Designing a small binder for a DUF1643 protein

How can a small helical protein grip a surface that mixes oily side chains, charged groups and exposed loop backbone? It must cover the nonpolar parts while offering partners to the polar groups it takes away from water. Here that surface belongs to a DUF1643 domain-containing protein from unclassified Gammaproteobacteria, and the binder has 73 residues. Every structure, gain, loss and tie below is computed rather than measured.

Target sequence, possibly one domain of the protein: MEYQTQKARFSRCRKFRYTLERSWKTGNGTVLFVGLNPSTADHHEDDPTIRRCVRFARDWGFNKLIVANLFAYRATYPEELLNAQEPVGSQNDIWIQRSYRSAQLAVACWGNHGSHIDRSTHIRQQLPRLHYLKMNHSGQPAHPLFLRATATPLLWH

Starting binder: MEIDEKFDEILERLKEDFEEDFGNASFAFILFLMIDVIGDELGIELSEERKERAREFLREVYIENGMEEYLNQ

The two are predicted to dock like this:
Amino acid sequence: MEYQTQKARFSRCRKFRYTLERSWKTGNGTVLFVGLNPSTADHHEDDPTIRRCVRFARDWGFNKLIVANLFAYRATYPEELLNAQEPVGSQNDIWIQRSYRSAQLAVACWGNHGSHIDRSTHIRQQLPRLHYLKMNHSGQPAHPLFLRATATPLLWH
Amino acid sequence: MEIDEKFDEILERLKEDFEEDFGNASFAFILFLMIDVIGDELGIELSEERKERAREFLREVYIENGMEEYLNQ
């Protein structure tokens, strides 16, 4: 994928990543995906989750993607996240709200662990027009990696 | 319907969605997501035996796609 822009916003200590952005030539407008937490992989290369979100964004006609997370703490394994002290990150809510205000569509895709520390409830209260692609039996929005490419956003009432 | 039959059906469906460029995500992370999705769809907490079956299945998918170098991640 050849991008016009590639950006990421990290904390000074680099233990947290608040946003990741990608843009390209075709399409119009910005979509926000809100996931669980960023991986520790280098942000210069798209991981499978990012590639899937880019595909959705392109298919829906957008030219820019922002990825934010319930928790900004960078972790590969869910257990690391669940055991981390202060995994949200001090600037994370600010960046989530900035990203939400700039986006024409916001999609929650954080998975079943989104209930950790009531984060899903808190963010739902702050972002009134969140969408999802699939709702898990748990009532949490599914992670995008195992969804069909044809999934479309549904308003989360 | 038997849980084992549904388990196998879900694994095969997830394999159909597999992209050969998953390699920059850790094997352990992808396995975790698979286990989480399967448990959610079946409405159960997976036994260690079923988790191991999923692990072996995913290893084979990685090998079939030439991604052996990512199995340690």
């Amino acid at each position: 994928m050849e991008y016009q822009t590639q950006k990421a916003r990290f904390s000074r200590c680099r233990k947290f990543r608040y946003t990741l952005e990608r843009s390209w030539k075709t399409g119009n407008g910005t979509v926000l995906f809100v996931g669980l937490n960023p991986s520790t992989a280098d942000h210069h290369e798209d991981d499978p989750t990012i590639r899937r979100c880019v595909r959705f964004a392109r298919d829906w006609g957008f030219n820019k993607l922002i990825v934010a997370n319930l928790f900004a703490y960078r972790a590969t394994y869910p257990e690391e996240l669940l055991n981390a002290q202060e995994p949200v990150g001090s600037q994370n809510d600010i960046w989530i709200q900035r990203s939400y205000r700039s986006a024409q569509l916001a999609v929650a895709c954080w998975g079943n662990h989104g209930s950790h520390i009531d984060r899903s409830t808190h963010i739902r209260q702050q972002l009134p027009r969140l969408h999802y692609l699939k709702m898990n039996h748990s009532g949490q929005p599914a992670h995008p990696l195992f969804l069909r490419a044809t999934a479309t956003p549904l308003l989360w009432h | 319907m038997e849980i084992d039959e549904k388990f196998d059906e879900i694994l095969e469906r997830l394999k159909e969605d597999f992209e050969e460029d998953f390699g920059n995500a850790s094997f352990a992370f992808i396995l975790f997501l698979m286990i989480d999705v399967i448990g959610d769809e079946l409405g159960i907490e997976l036994s260690e035996e079923r988790k191991e079956r999923a692990r072996e299945f995913l290893r084979e998918v990685y090998i079939e796609n030439g991604m052996e170098e990512y199995l340690n991640q």

Each mutant is built on the running best, initially the starting binder, and compared with it. Residues belong to the binder unless marked as the target's.

In helix 1, E19 has no steady target contact, while E41 in helix 2 forms a salt bridge with target K134. Where does the E19K/E41R mutant land relative to the running best?

Result: On par in predicted binding, so neither mutation is kept. K19 makes no steady contact either. R41 trades the salt bridge for a hydrogen bond to the backbone of target F146, and D40 loses some contact with target H137. The original salt bridge seems dispensable.

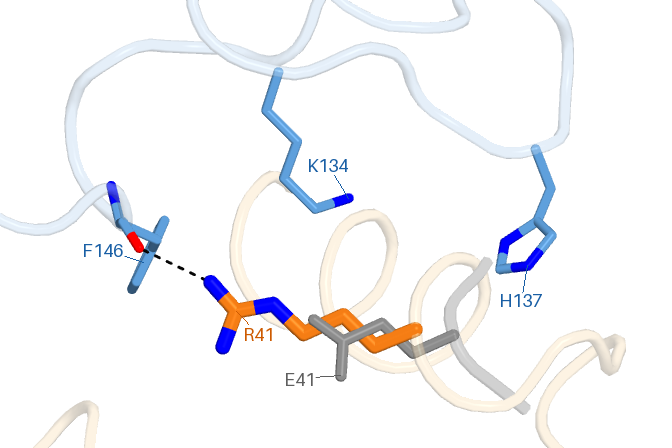
E41R near target K134, H137 and F146, with the old side chain gray, the new one orange and target residues blue. The close-ups each come from a single predicted structure, whose polar contacts are dashed; the description keeps to bonds found in a majority of the models.

L14, in helix 1, packs against target F146. Which direction does predicted binding move with L14H?

Result: Downward, and L14 stays. The mutant has no reliable pose to inspect, but a polar histidine is plausibly a poorer partner than leucine for that nonpolar ring.

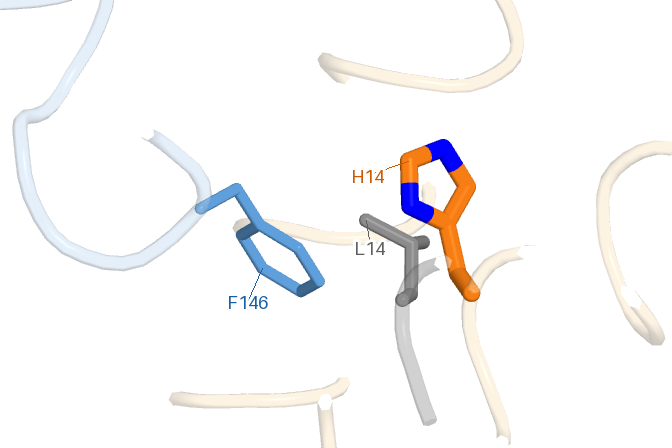
L14H near target F146.

A28, in helix 2, rests against target Y77, and loop residue G43 has no steady contact. How do A28S and G43N affect recognition of the target?

Result: Predicted recognition improves, making this the running best. S28 keeps the packing and adds a hydrogen bond to target Y77, while N43 grazes target H137. A small hydroxyl may suit the partly polar tyrosine, though neither mutation is tested alone.

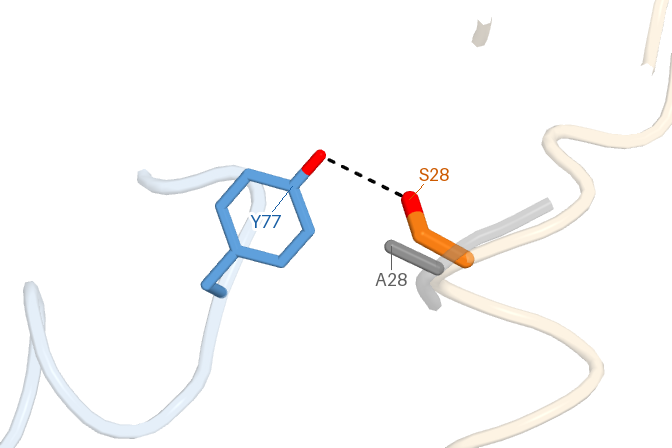
A28S near target Y77.

In helix 1, F18 packs on target L145 and F146. D21 forms a salt bridge with target R52 and uses its backbone to hydrogen-bond target R51. Is the F18L/D21P mutant predicted to bind more strongly?

Result: No, it appears comparable and is set aside. L18 covers the same residues, and P21 keeps the backbone bond. Salt bridges from positions 21 and 20 to target R52 and R55 disappear, perhaps offset by new packing from N24 and V37.

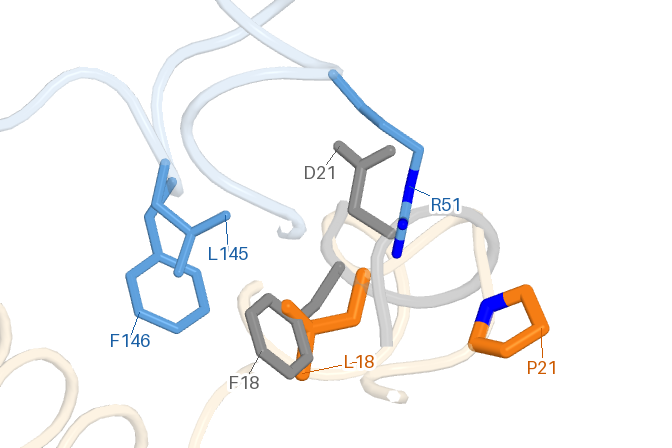
D21P and F18L near target R51, L145 and F146, with the old binder laid onto the new pose.

Loop residue N24 hydrogen-bonds target R51, and F29 in helix 2 brushes target T49, T76 and H143. A colleague asks whether N24D/F29L binds more strongly, more weakly or comparably. What would you say?

Result: More weakly, by prediction, so both mutations are dropped. With no trustworthy pose, the contacts cannot explain why. A new negative charge near the target's acidic residues and the loss of an aromatic ring are both candidates.

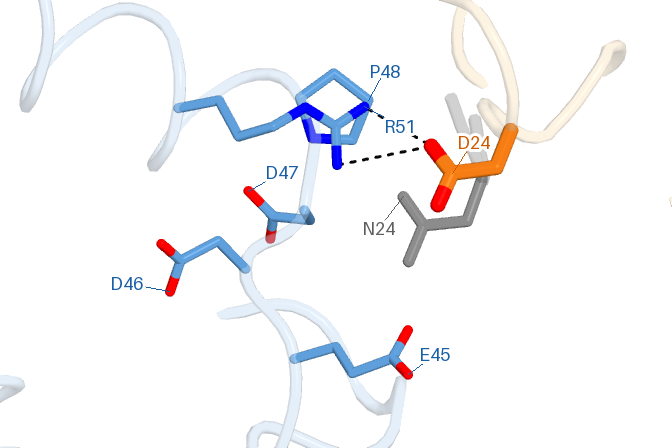
N24D near target E45, D46, D47, P48 and R51.

F29 has only those glancing contacts, and D36, also in helix 2, hydrogen-bonds target N112. Where does F29Y/D36E land relative to the running best?

Result: Far above it in predicted binding, and it takes over. Y29 still touches the target only lightly. E36 packs on target G111 and N112 and bonds to the latter's backbone, while V37 gains contact with target F146. Glutamate's extra reach is a plausible cause, although the mutations arrive together.

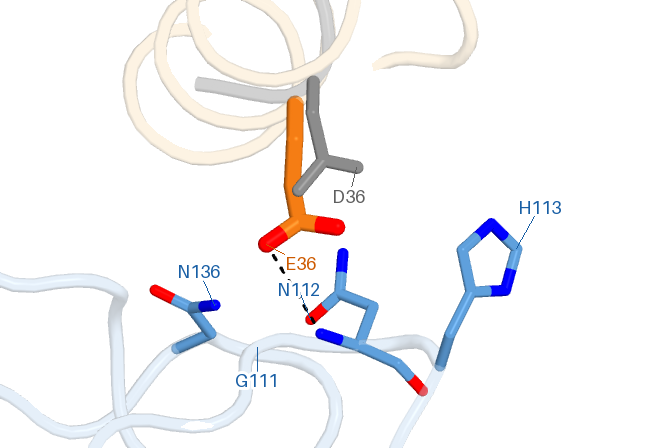
D36E near target G111, N112, H113 and N136.

N24 now hydrogen-bonds target E45. D40, in helix 2, forms a salt bridge with target K134, packs on target N136 and hydrogen-bonds target H137 through side chain and backbone. Which direction does predicted binding move with N24Y/D40N?

Result: Sharply downward, and the pair is discarded. Y24 merely packs on target E45. N40 bonds to target N136 but loses target K134 and H137, suggesting that this pocket needs a charge, though N24Y may contribute.

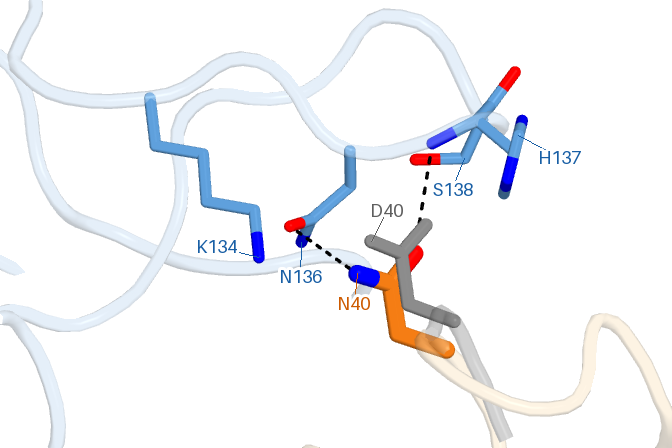
D40N near target K134, N136, H137 and S138.

The backbone of D17, in helix 1, hydrogen-bonds target R52, and loop residue A25 sits against target P48. What do D17Q and A25W do to recognition?

Result: Predicted recognition suffers, so neither is kept. Q17 contacts target F146 and bonds to its backbone, and W25 reaches target L145 as well as P48, but F18 loses target F146. The newcomers may displace useful packing, or the acid may be missed among the target's arginines.

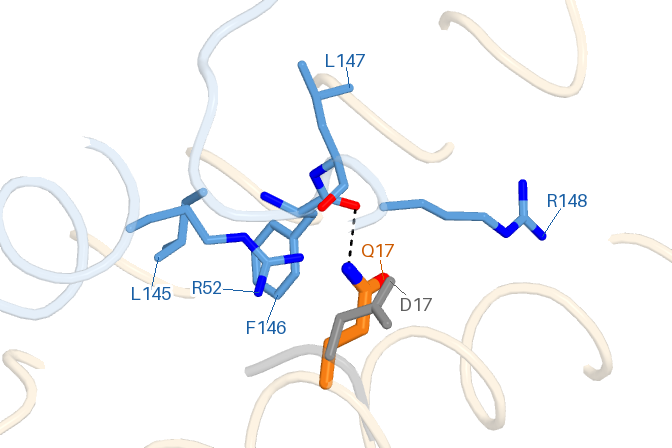
D17Q near target R52, L145, F146, L147 and R148.

F22, in helix 1, grazes target R51, while D40 engages target K134, N136 and H137. Is F22L/D40E predicted to bind more strongly?

Result: No, it appears far weaker and is dropped. L22 has no steady contact. E40 bonds to target N112 and H137 but loses the salt bridge to target K134, and D21 shifts its own from target R52 to R51. Length may matter at position 40 as well as charge, though F22L could share the blame.

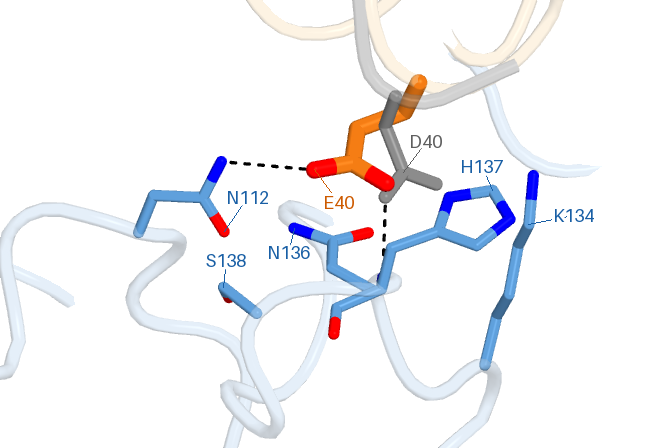
D40E near target N112, K134, N136, H137 and S138.

D21 and D40 form salt bridges with target R52 and K134, respectively. Your colleague wants an opinion on D21Q/D40N. How does it compare?

Result: It is predicted to bind more weakly and is not kept. Both bridges vanish and the pose shifts. Q21 retains its backbone bond to target R51, while N40 moves to target N112. Since the earlier mutant with P21 lost its bridge without a net cost, D40N is the likelier cause.

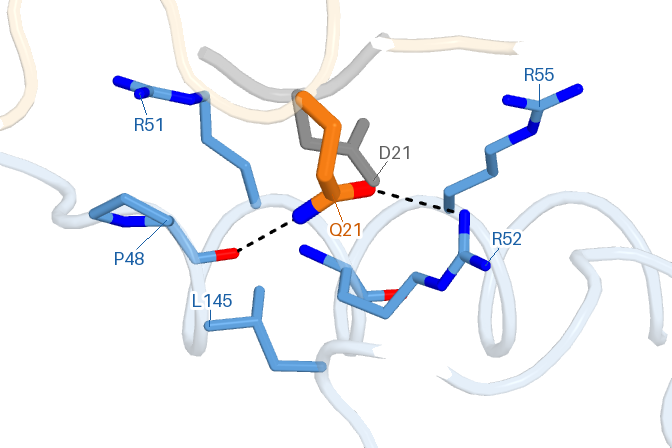
D21Q near target P48, R51, R52, R55 and L145.

F32, in helix 2, packs on target P78 and H113, and loop residue N43 lies against target H137. Where does F32L/N43Q land?

Result: Far below the running best in predicted binding, so it is discarded. Q43 keeps its contact, but L32 leaves both partners for target Y77. Leucine probably cannot replace a flat ring against proline and histidine, although F32L is not tested alone.

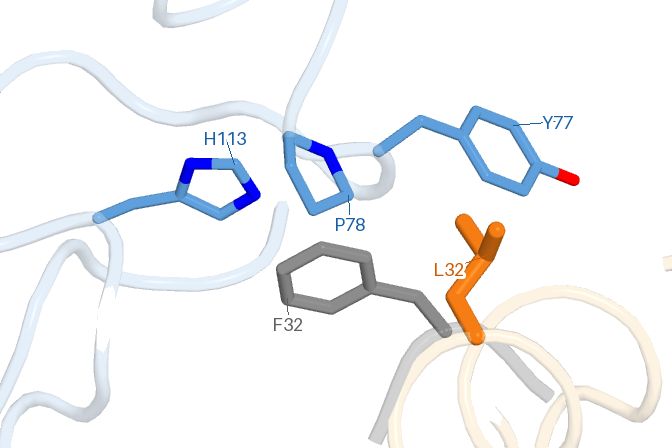
F32L near target Y77, P78 and H113.

L33, in helix 2, packs on target H143, L145 and F146, while E36 holds target G111 and N112. Which way does predicted binding move with L33I/E36G?

Result: Steeply downward, and both are dropped. I33 keeps the same partners, whereas G36 has no steady contact and D40 loses a bond to target H137. Removing glutamate is the more visible cost, but glycine and the branched isoleucine may both weaken the helix.

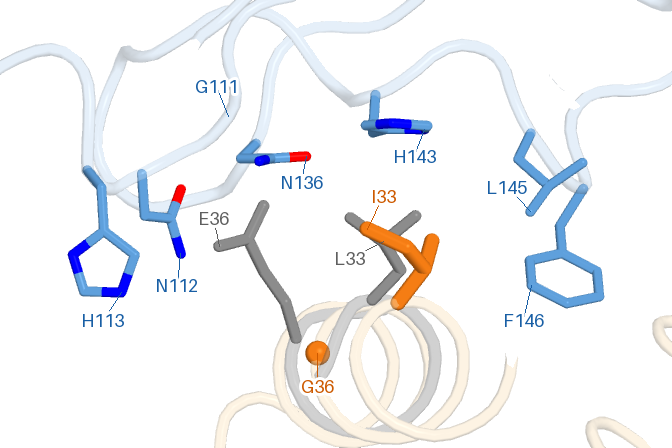
L33I and E36G near target G111, N112, H113, N136, H143, L145 and F146.

L33 still lies against target H143, L145 and F146. How does L33Y alone affect recognition?

Result: Predicted recognition improves, giving a new running best. Y33 has the same partners, and the larger ring may fill the space better. Y29 also gains a hydrogen bond to target N37 and packs on target S39 and P78, so some benefit may be indirect.

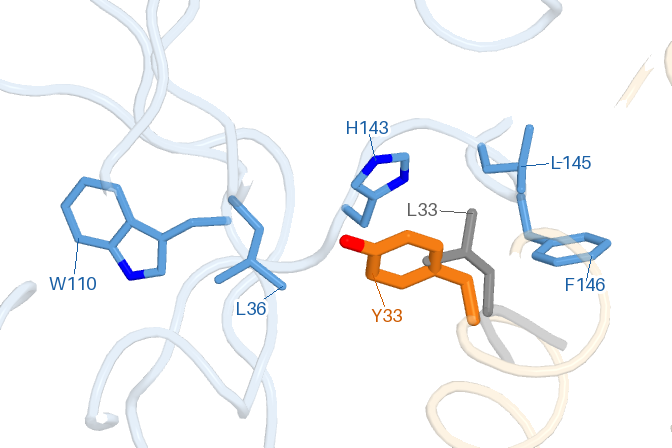
L33Y near target L36, W110, H143, L145 and F146.

L14 continues to pack on target F146. Is L14Y predicted to bind more strongly?

Result: No, it appears weaker, and leucine stays. Y14 still touches target F146, but E36 loses a hydrogen bond to target N136. As histidine also fared worse, this spot seems to prefer an aliphatic side chain to a ring bearing polar atoms.

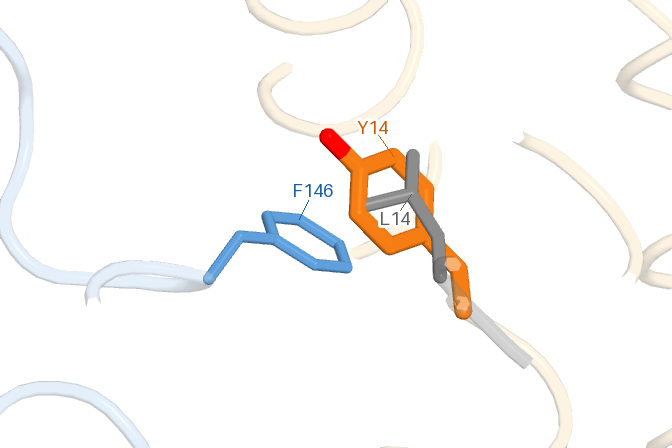
L14Y near target F146.

L14 contacts target F146, and the backbone of N72, near the binder's C-terminus, hydrogen-bonds target Y77. What would you tell your colleague about L14Y/N72G?

Result: Predicted binding is far weaker, so the pair is rejected. Y14 behaves as before, and G72 has no steady contact. The drop exceeds that of L14Y alone, implicating N72G, perhaps because flexible glycine lets the tail slip away.

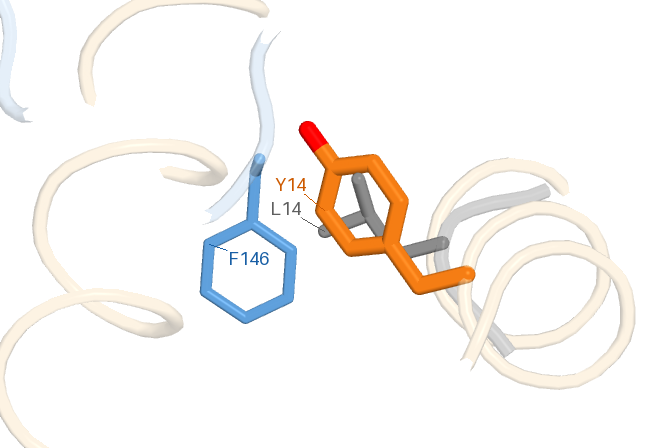
L14Y, in the double mutant, near target F146.

F18 now packs on target R52, F146 and L147, and M34 in helix 2 also touches target F146. Where does F18H/M34L land?

Result: Below the running best in predicted binding, and neither is kept. L34 retains its contact. H18 hydrogen-bonds target R52 and the backbone of target F146 but loses target L147, while Y29 loses target N37 and P78. Since leucine was tolerated in an earlier pair, position 18 may simply favor nonpolar cover.

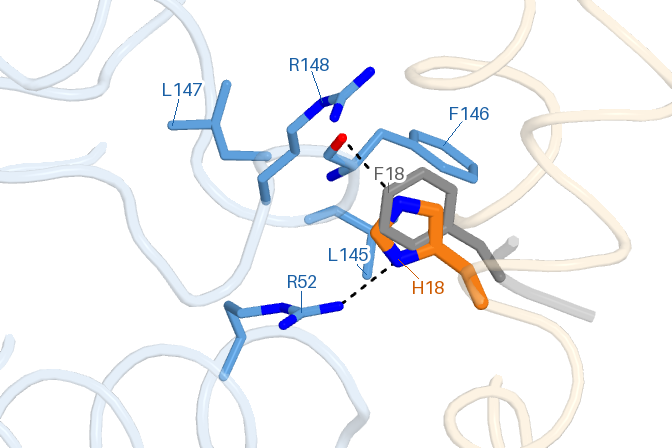
F18H near target R52, L145, F146, L147 and R148.

Y29 hydrogen-bonds target N37 and the backbone of target A75, and packs on target S39, Y77 and P78. Which direction does predicted binding move with Y29F?

Result: It stays flat, and Y29 is retained. F29 packs only on target P78, while S28 gains a bond to the backbone of target T76. The hydroxyl seems to add little overall, hinting that D36E drove the earlier large gain, though the background has since changed.

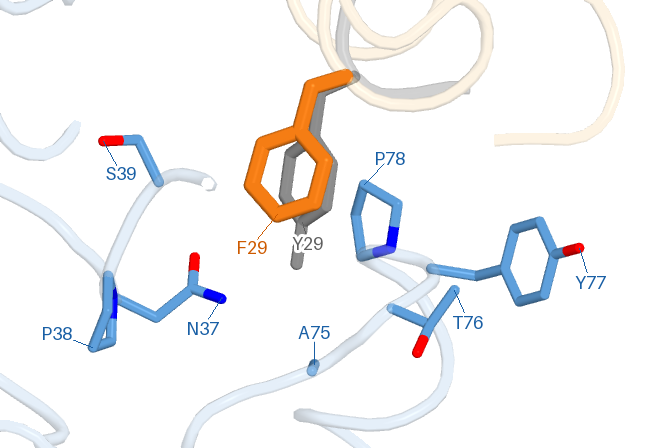
Y29F near target N37, P38, S39, A75, T76, Y77 and P78.

Loop residue G23 grazes target R51, and F32 packs on target L36, P78 and H113. How do G23K and F32Y affect recognition?

Result: Predicted recognition suffers, and both are dropped. K23 bonds to target R51 through its backbone. Y32 hydrogen-bonds target H113 but loses target L36, and Y29 loses several contacts. The added hydroxyl may disturb the rings' fit, or lysine may sit poorly near arginine.

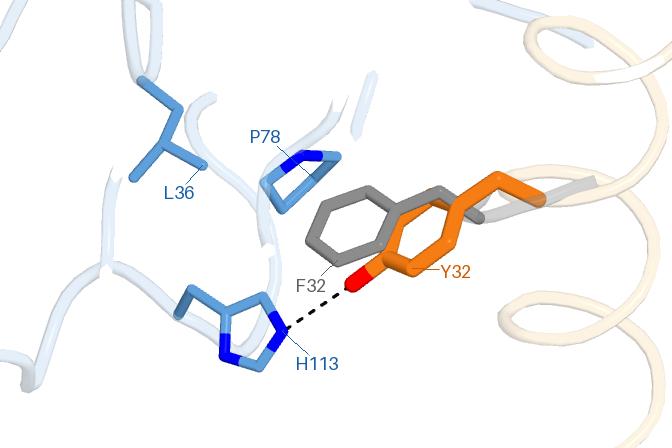
F32Y near target L36, P78 and H113.

The overall best carries A28S, F29Y, L33Y, D36E and G43N. It has a confidently modelled interface and is predicted to bind far better than the start.

Final binder: MEIDEKFDEILERLKEDFEEDFGNASFSYILFYMIEVIGDELNIELSEERKERAREFLREVYIENGMEEYLNQ

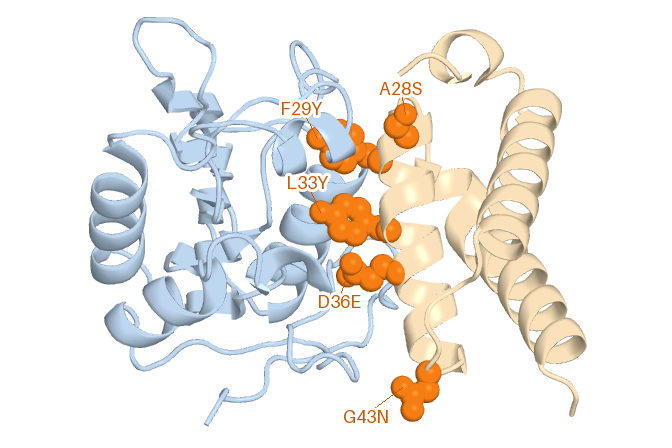
The whole final complex, with the target pale blue, the binder pale orange and side chains that differ from the start as orange spheres.

The predictions favor nonpolar cover around target L145 and F146, with leucine at binder position 14, phenylalanine or perhaps leucine at 18, and tyrosine at 33. Near target Y77 and P78, they favor phenylalanine at 32, either phenylalanine or tyrosine at 29, serine at 28 and retention of N72. On the polar side, they favor glutamate at 36, reaching target N112, and aspartate at 40, engaging target K134 and H137. Much of this evidence comes from paired mutations, so individual credit remains uncertain.

The predictions argue against polar rings at 14 and 18, glycine at 36 or 72, replacing F32, and neutralizing or lengthening D40. The salt bridges at 21 and 41 seem more negotiable, and an added hydrogen bond appears to offer little when it disrupts nearby packing.